Designing a nanobody against a Thermoanaerobacterium acylphosphatase

A tryptophan on a surface loop, with an arginine as its neighbour, is the most distinctive residue of this site on the acylphosphatase from Thermoanaerobacterium sp. RBIITD. The structures and binding effects described here are all computed, and none has been measured.

The target sequence is: MMCVLAIININGIVKIEKKMCIRKGCIPTMKKMVHLKLTGYVQGVGLRYSVYRMACNLNITGYAKNLYDGSVEIVAEGDEENIKELIYYIKNGLRWAQVDNVEEKWEDYKGEYSNFDIR

The starting nanobody is: QVQLQESGGGSVQAGGSLKLSCAASGRISSINAIGWFRQAPGQDREFVATIYSDGGTNYADSVKGRFTISRDNAKNTGYLQMNSLKPEDTAVYYCAADIRLRGSSGPGKVYWGQGTQVTVSS

Co-folded model of the target and the binder:
Amino acid sequence: MMCVLAIININGIVKIEKKMCIRKGCIPTMKKMVHLKLTGYVQGVGLRYSVYRMACNLNITGYAKNLYDGSVEIVAEGDEENIKELIYYIKNGLRWAQVDNVEEKWEDYKGEYSNFDIR
Amino acid sequence: QVQLQESGGGSVQAGGSLKLSCAASGRISSINAIGWFRQAPGQDREFVATIYSDGGTNYADSVKGRFTISRDNAKNTGYLQMNSLKPEDTAVYYCAADIRLRGSSGPGKVYWGQGTQVTVSS
Repeated sequence: MMCVLAIININGIVKIEKKMCIRKGCIPTMKKMVHLKLTGYVQGVGLRYSVYRMACNLNITGYAKNLYDGSVEIVAEGDEENIKELIYYIKNGLRWAQVDNVEEKWEDYKGEYSNFDIR
Repeated sequence: QVQLQESGGGSVQAGGSLKLSCAASGRISSINAIGWFRQAPGQDREFVATIYSDGGTNYADSVKGRFTISRDNAKNTGYLQMNSLKPEDTAVYYCAADIRLRGSSGPGKVYWGQGTQVTVSS
């Protein structure tokens, strides 16, 4: 039994992720929440807008917010595997930002957000 | 090695139009993306638009429908057509480009221009 997770198009790059579901070995996807803090050259470079668009494509809710210390806070709720894909994108797919560090704090899903906001 | 030169800034009345240019020079193998950013006094720099090598575009909501980004690959030049300008569009506009140099084995690097002033009077 084969599971295809998603086809993701980022700047003309197509990424196909597979998720194999064997009846005994299929790992169920879980809803999670993550708090991210991004440091580096992360403000004023379209980062929050890029994250917003990717989150919408991945059915992730939450927000992205500039903090006064120059960092960016992201809260993301959704399918754990989709949140991991969002984090991969933040680390590797942003073009105008220089992300030096991503702090991750994973928590249980709370269902607090109905959309993804730019704050 | 690589320089980005913005041009086309200036003063215009509200409702007017301006076209910005961003010319890249140097040992350029390819330009993966061209972006425009702006910064008003006392504000953070904000994203305006980007155009990718495949022609895909991305716009900030505040300019969508009024601004059009384009590029001429033969001239290594990007453009930002700004229509229906408002006083809140007043800012220094910066070009950025993700450029892969000739002879480089690595990914491209981001270069920034020095900015061009756009002033929109009410």

Numbering runs sequentially along each chain and follows no antibody scheme. At the start, the target's W96 touches the binder's A33, F37, T50, A96 and V110, while the target's R95 forms a salt bridge with the binder's D98. Other contacts reach the target's G44 and V45 in a loop, and its helical Y49 and R53. Each candidate is made from the incumbent, the best design so far, and compared with it.

The first candidate changes A to F at position 97 in CDR3, and predicted affinity is about the same. Like the alanine, the ring only grazes the target's W96. Elsewhere, the binder's D98 gains contact with that tryptophan and its D61 loses a hydrogen bond to the target's Y49. The starting design remains the incumbent.

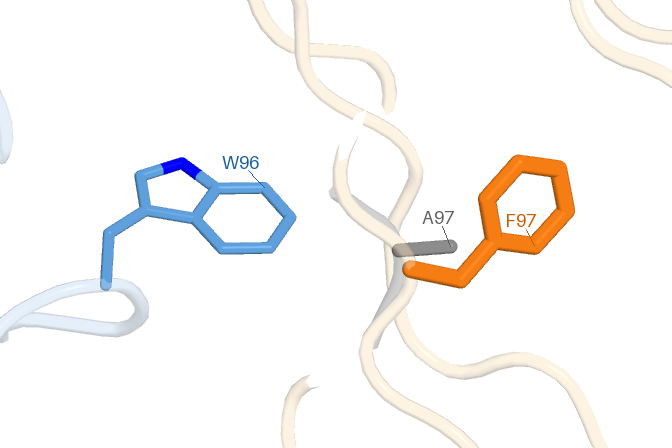
A to F at position 97 near the target's W96, with the old side chain gray, the new one orange and target residues blue. In every panel, a dashed line is a polar contact in that particular model; the text follows the consensus of the predictions, so the two can differ.

With A to F at position 33 in CDR1, the nanobody is predicted to bind worse. The alanine lies against the target's R95 and W96, whereas the mutant cannot be placed reliably. A rigid ring may be hard to accommodate there.

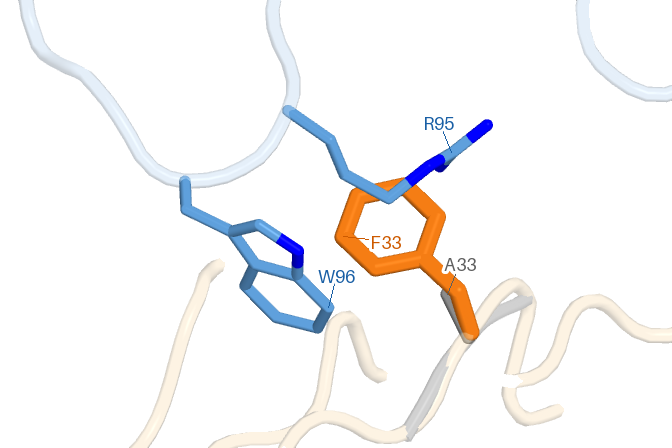
A to F at position 33, overlaid on the earlier pose, with the target's R95 and W96.

Changing G to V at position 35, also in CDR1, lowers predicted affinity. The glycine only brushes the target's W96, and with valine the binding geometry becomes uncertain. There may be little room for a side chain.

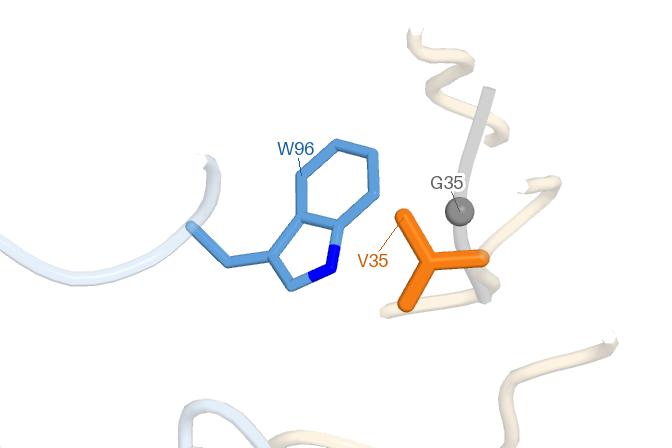
G to V at position 35 beside the target's W96.

The next candidate pairs A to Y at position 33 with D to E at position 98 in CDR3, and is expected to be a weaker binder. Both original residues touch the target's R95, but no dependable complex emerges for the mutant. Either the ring or the longer acid could be responsible.

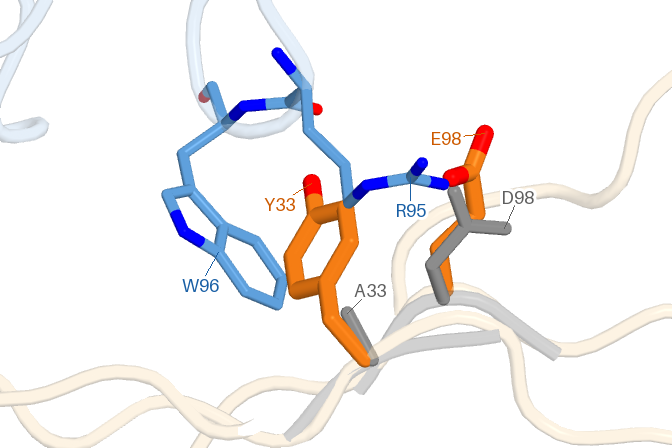
A to Y at position 33 and D to E at position 98, overlaid on the earlier pose, with the target's R95 and W96.

Combining A to I at position 33 with Y to L at position 52 in CDR2 makes the modelled interaction weaker. This adds a branched side chain by the target's R95 and W96 and removes a ring that rests on the arginine. The resulting pose is too uncertain to separate the effects.

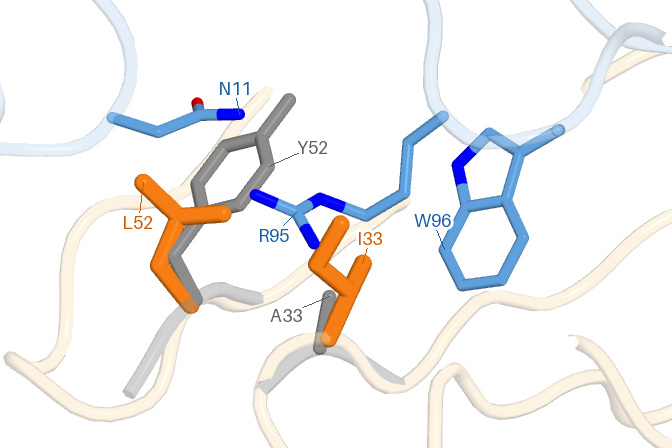
A to I at position 33 and Y to L at position 52, overlaid on the earlier pose, with the target's R95 and W96.

With A to M at position 33, the nanobody is predicted to bind better. Methionine touches the target's R95 and W96 as alanine does, but the pose shifts. The binder's F47 now meets the target's V45 and W96, and its Y52 hydrogen-bonds to the target's S50. Its F37 and R45 lose contact with the target's V45 and G44, respectively, and its K64 leaves the like-charged R53 of the target. A flexible, unbranched, nonpolar chain plausibly fills space that rings and branches fit poorly. This candidate becomes the incumbent.

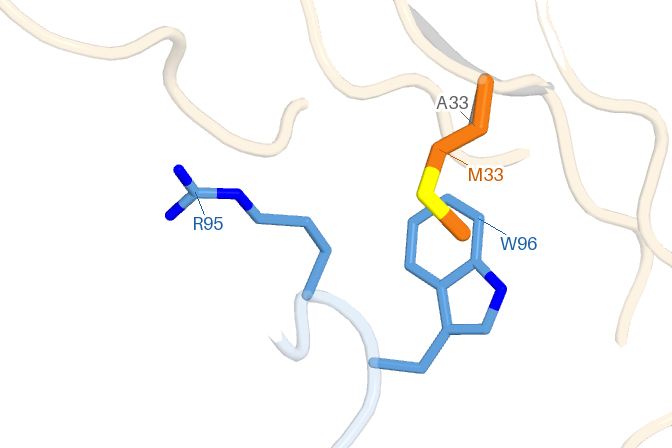
A to M at position 33, with the old binder overlaid on the new pose, beside the target's R95 and W96.

Two CDR2 mutations, T to V at position 50 and N to F at position 58, make predicted affinity much lower. In the incumbent, T50 packs against and hydrogen-bonds to the target's W96, and N58 touches the target's Y49. Valine lacks the hydroxyl for that bond and phenylalanine adds bulk, but without a trustworthy pose neither can be singled out.

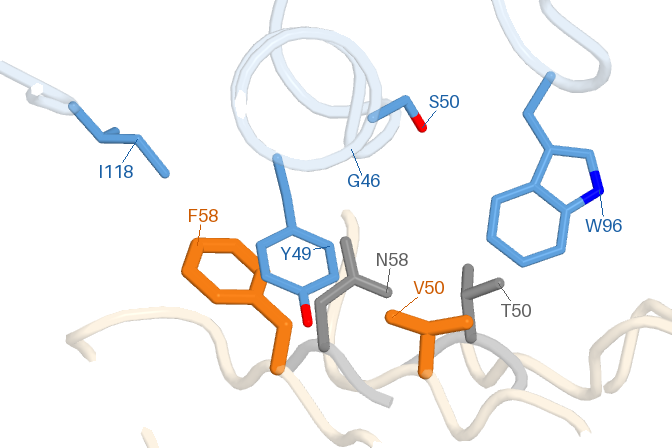
T to V at position 50 and N to F at position 58, with target residues including Y49 and W96.

A candidate with I to S at position 34 in CDR1 and D to K at position 98 is superior by the score. Position 34 scarcely touches the target's W96 before or after. The lysine gives up the salt bridge to the target's R95 and makes only glancing contact. The pose shifts, and the binder's framework D44 gains a salt bridge to the target's R48. The binder's F37 replaces its F47 against the target's V45, and its Y52 loses the bond to the target's S50. The benefit may come from this repositioning, since the mutated residues' own contacts do not explain it. Both mutations are carried forward.

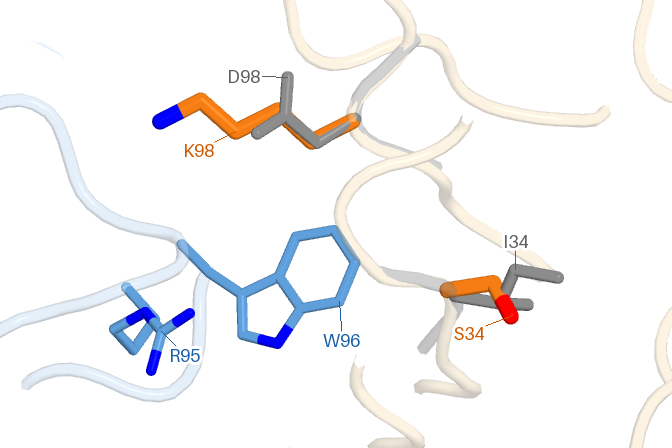
I to S at position 34 and D to K at position 98, with the old binder overlaid on the new pose, near the target's R95 and W96.

In CDR3, G to P at position 108 together with V to L at position 110 makes the modelled interaction stronger. Position 108 has no consistent target contact either way, though proline could stiffen the loop. Leucine keeps valine's contact with the target's W96 and also reaches its Y41. The binder's K98 now packs against that tryptophan and hydrogen-bonds to the target's R95 backbone, while the binder's W112 bonds to the target's Y41. Contacts from the binder's R45 and A60 are lost. The pair enters the incumbent, with the credit undivided.

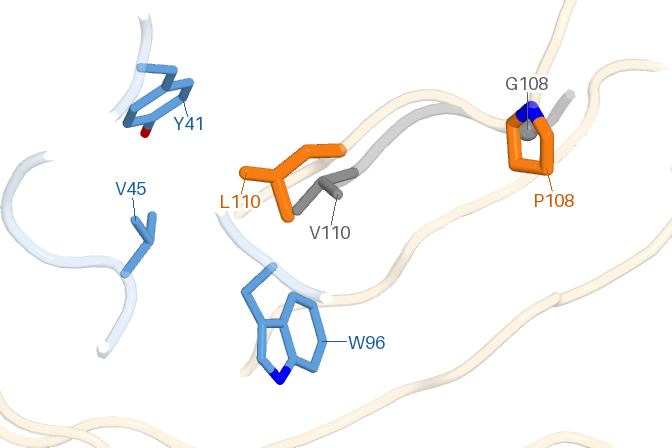
G to P at position 108 and V to L at position 110, with the target's Y41, V45 and W96.

Next come N to D at position 58 and K to Y at position 98, and predicted affinity is higher. Where asparagine hardly reaches the target's R53, aspartate forms a salt bridge. Tyrosine keeps lysine's packing against the target's W96 and trades the bond to the target's R95 backbone for hydrogen bonds to its W96 backbone and Q98. The binder's A60 also returns to the target's Y49. Charge pairing and a ring with a polar tip could both help, and both mutations are kept.

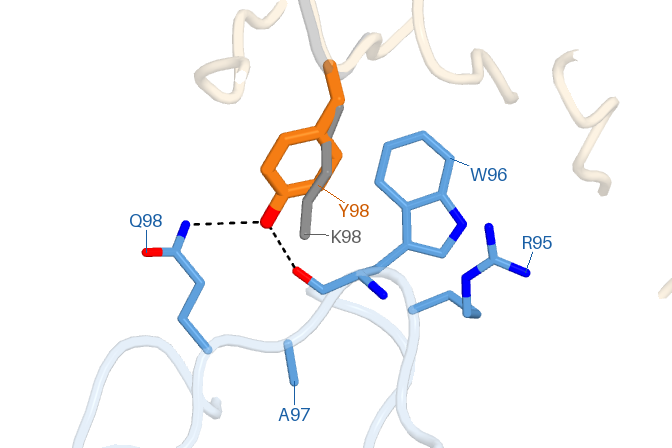
K to Y at position 98, with the target's R95, W96, A97 and Q98.

Mutating S to K at position 34 and Y to S at position 98 gives a candidate expected to be a far weaker binder. It has no reliable pose. Serine is probably too short to reproduce tyrosine's contacts with the target's W96 and Q98, though the added charge at position 34 may also matter.

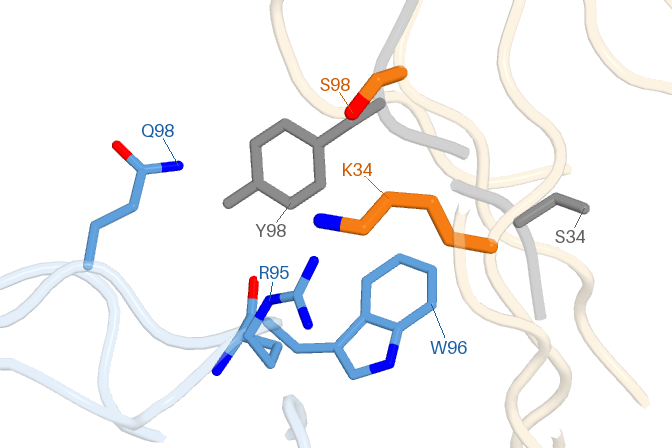
S to K at position 34 and Y to S at position 98, overlaid on the earlier pose, with the target's R95, W96 and Q98.

M to A at position 33 and S to I at position 34 restore the original CDR1, which is predicted to bind much worse. The methionine that rests on the target's R95 and W96 is gone, and the docking is uncertain. This pair alone cannot show which reversal matters.

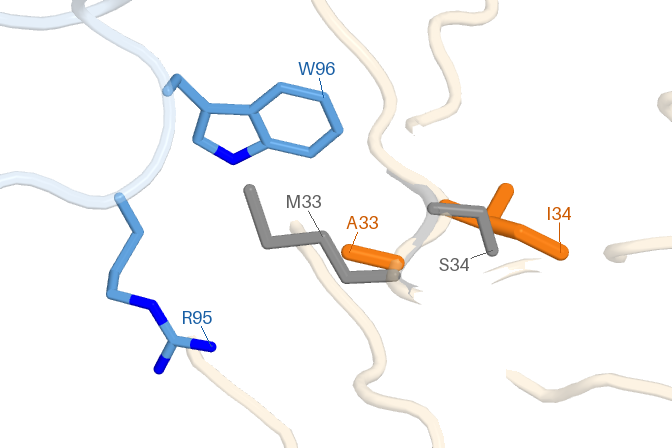
M to A at position 33 and S to I at position 34, overlaid on the earlier pose, with the target's R95 and W96.

On its own, Y to E at position 98 makes the modelled interaction much weaker. An acid might seem suited to the target's nearby R95, yet no convincing complex forms. Tyrosine's packing and hydrogen bonds at the target's W96 and Q98 appear to be worth more than a complementary charge.

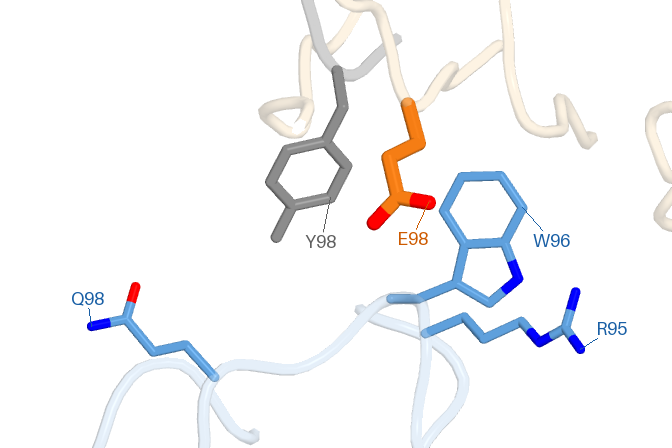
Y to E at position 98, with the target's R95, W96 and Q98.

The single mutation M to A at position 33 is far inferior by the score, and its pose is unreliable. Although alanine touches the target's R95 and W96 in the starting design, the incumbent seems to depend on methionine's greater reach.

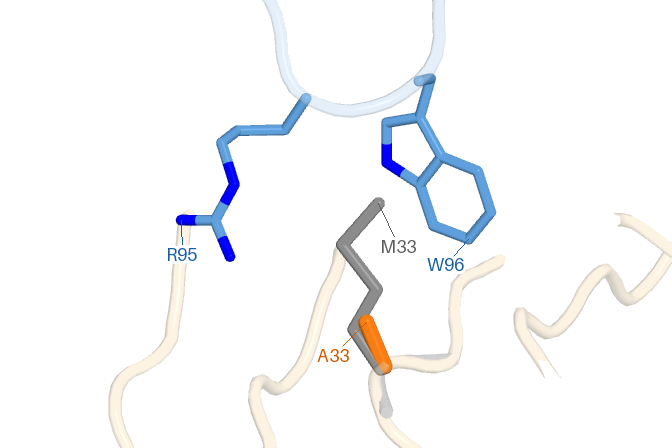
M to A at position 33, overlaid on the earlier pose, with the target's R95 and W96.

With M to K at position 33 and A to K at position 97, predicted affinity is much lower. The binder's K33 still packs against the target's W96 and bonds to its R95 backbone, while K97 loses alanine's faint contact. The binder's Y98 gains the target's Y41, but its D58 loses the salt bridge, and its F47 and A60 leave the target's Y49. Extra positive charge near the target's R95 may be disturbing the wider interface.

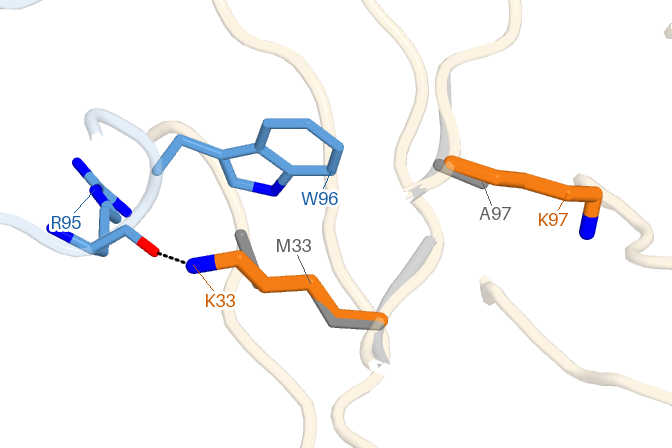
M to K at position 33 and A to K at position 97, with the old binder overlaid on the new pose, near the target's R95 and W96.

A candidate carrying M to F at position 33 and L to I at position 110 is predicted to bind far worse. Both replaced residues pack against the target's W96, and the mutant's placement is doubtful. The substitutes are still hydrophobic, which suggests that shape matters at one or both positions.

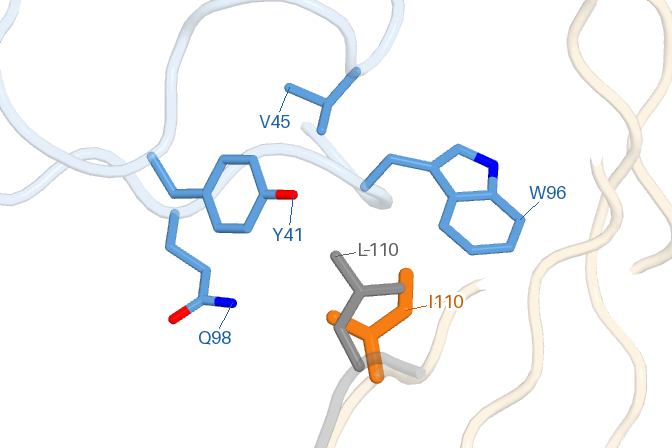
L to I at position 110, overlaid on the earlier pose, with the target's Y41, V45, W96 and Q98.

Changing only L to T at position 110 gives what is expected to be a much weaker binder. Threonine still touches the target's W96 but no longer reaches its Y41, and the binder's Y98 loses its packing and both hydrogen bonds. Leucine probably helps hold CDR3 in place as well as bridging the two target rings.

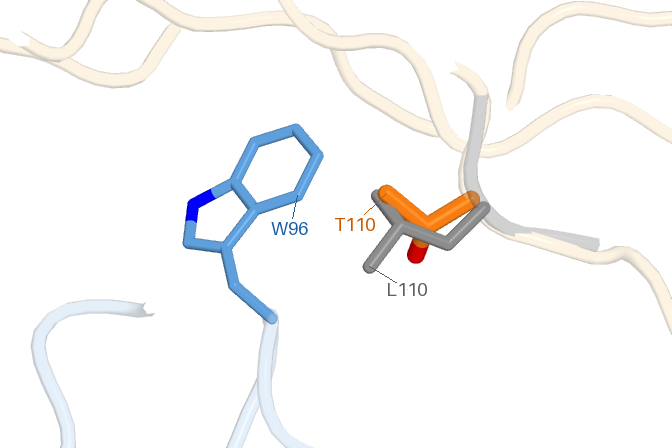
L to T at position 110, with the old binder overlaid on the new pose, beside the target's W96.

The best design overall is the incumbent carrying M33, S34, D58, Y98, P108 and L110. It is predicted to bind far better than the starting nanobody, and its interface is modelled with confidence.

Its sequence is: QVQLQESGGGSVQAGGSLKLSCAASGRISSINMSGWFRQAPGQDREFVATIYSDGGTDYADSVKGRFTISRDNAKNTGYLQMNSLKPEDTAVYYCAAYIRLRGSSGPPKLYWGQGTQVTVSS

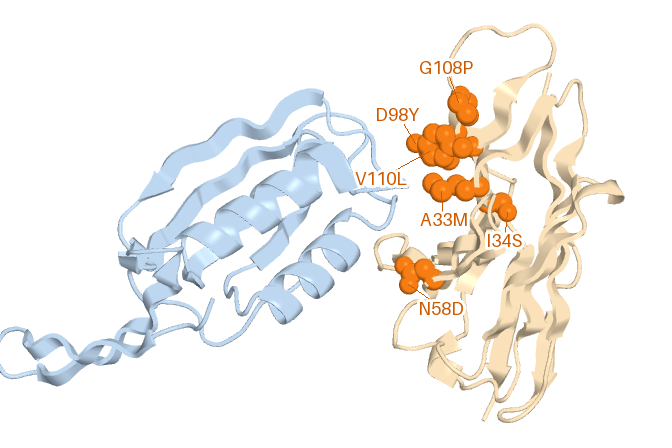
The final complex, with the target pale blue, the binder pale orange and side chains that differ from the start as orange spheres.

For this target, the predictions favor surrounding its W96 with well-fitted side chains. On the binder, that means a flexible, nonpolar methionine at position 33, a tyrosine at 98 that both packs and hydrogen-bonds, and a leucine at 110 long enough to reach the target's Y41. The binder's F37, T50 and A96 complete the enclosure, and its Y52 rests on the target's R95. Farther out, the binder's D44 and D58 pair with the target's R48 and R53, respectively, while its F47, A60 and D61 engage the target's Y49. The binder's S34 and P108 are never tested alone, so their contributions remain open.

The predictions argue against rings or a return to alanine at binder position 33, valine at 35, glutamate in place of tyrosine at 98, and threonine at 110. They also disfavor the lysine pair at 33 and 97, and the combination of V50 with F58. Around the target's tryptophan, shape and reach appear to count for more than a salt bridge to the neighbouring arginine.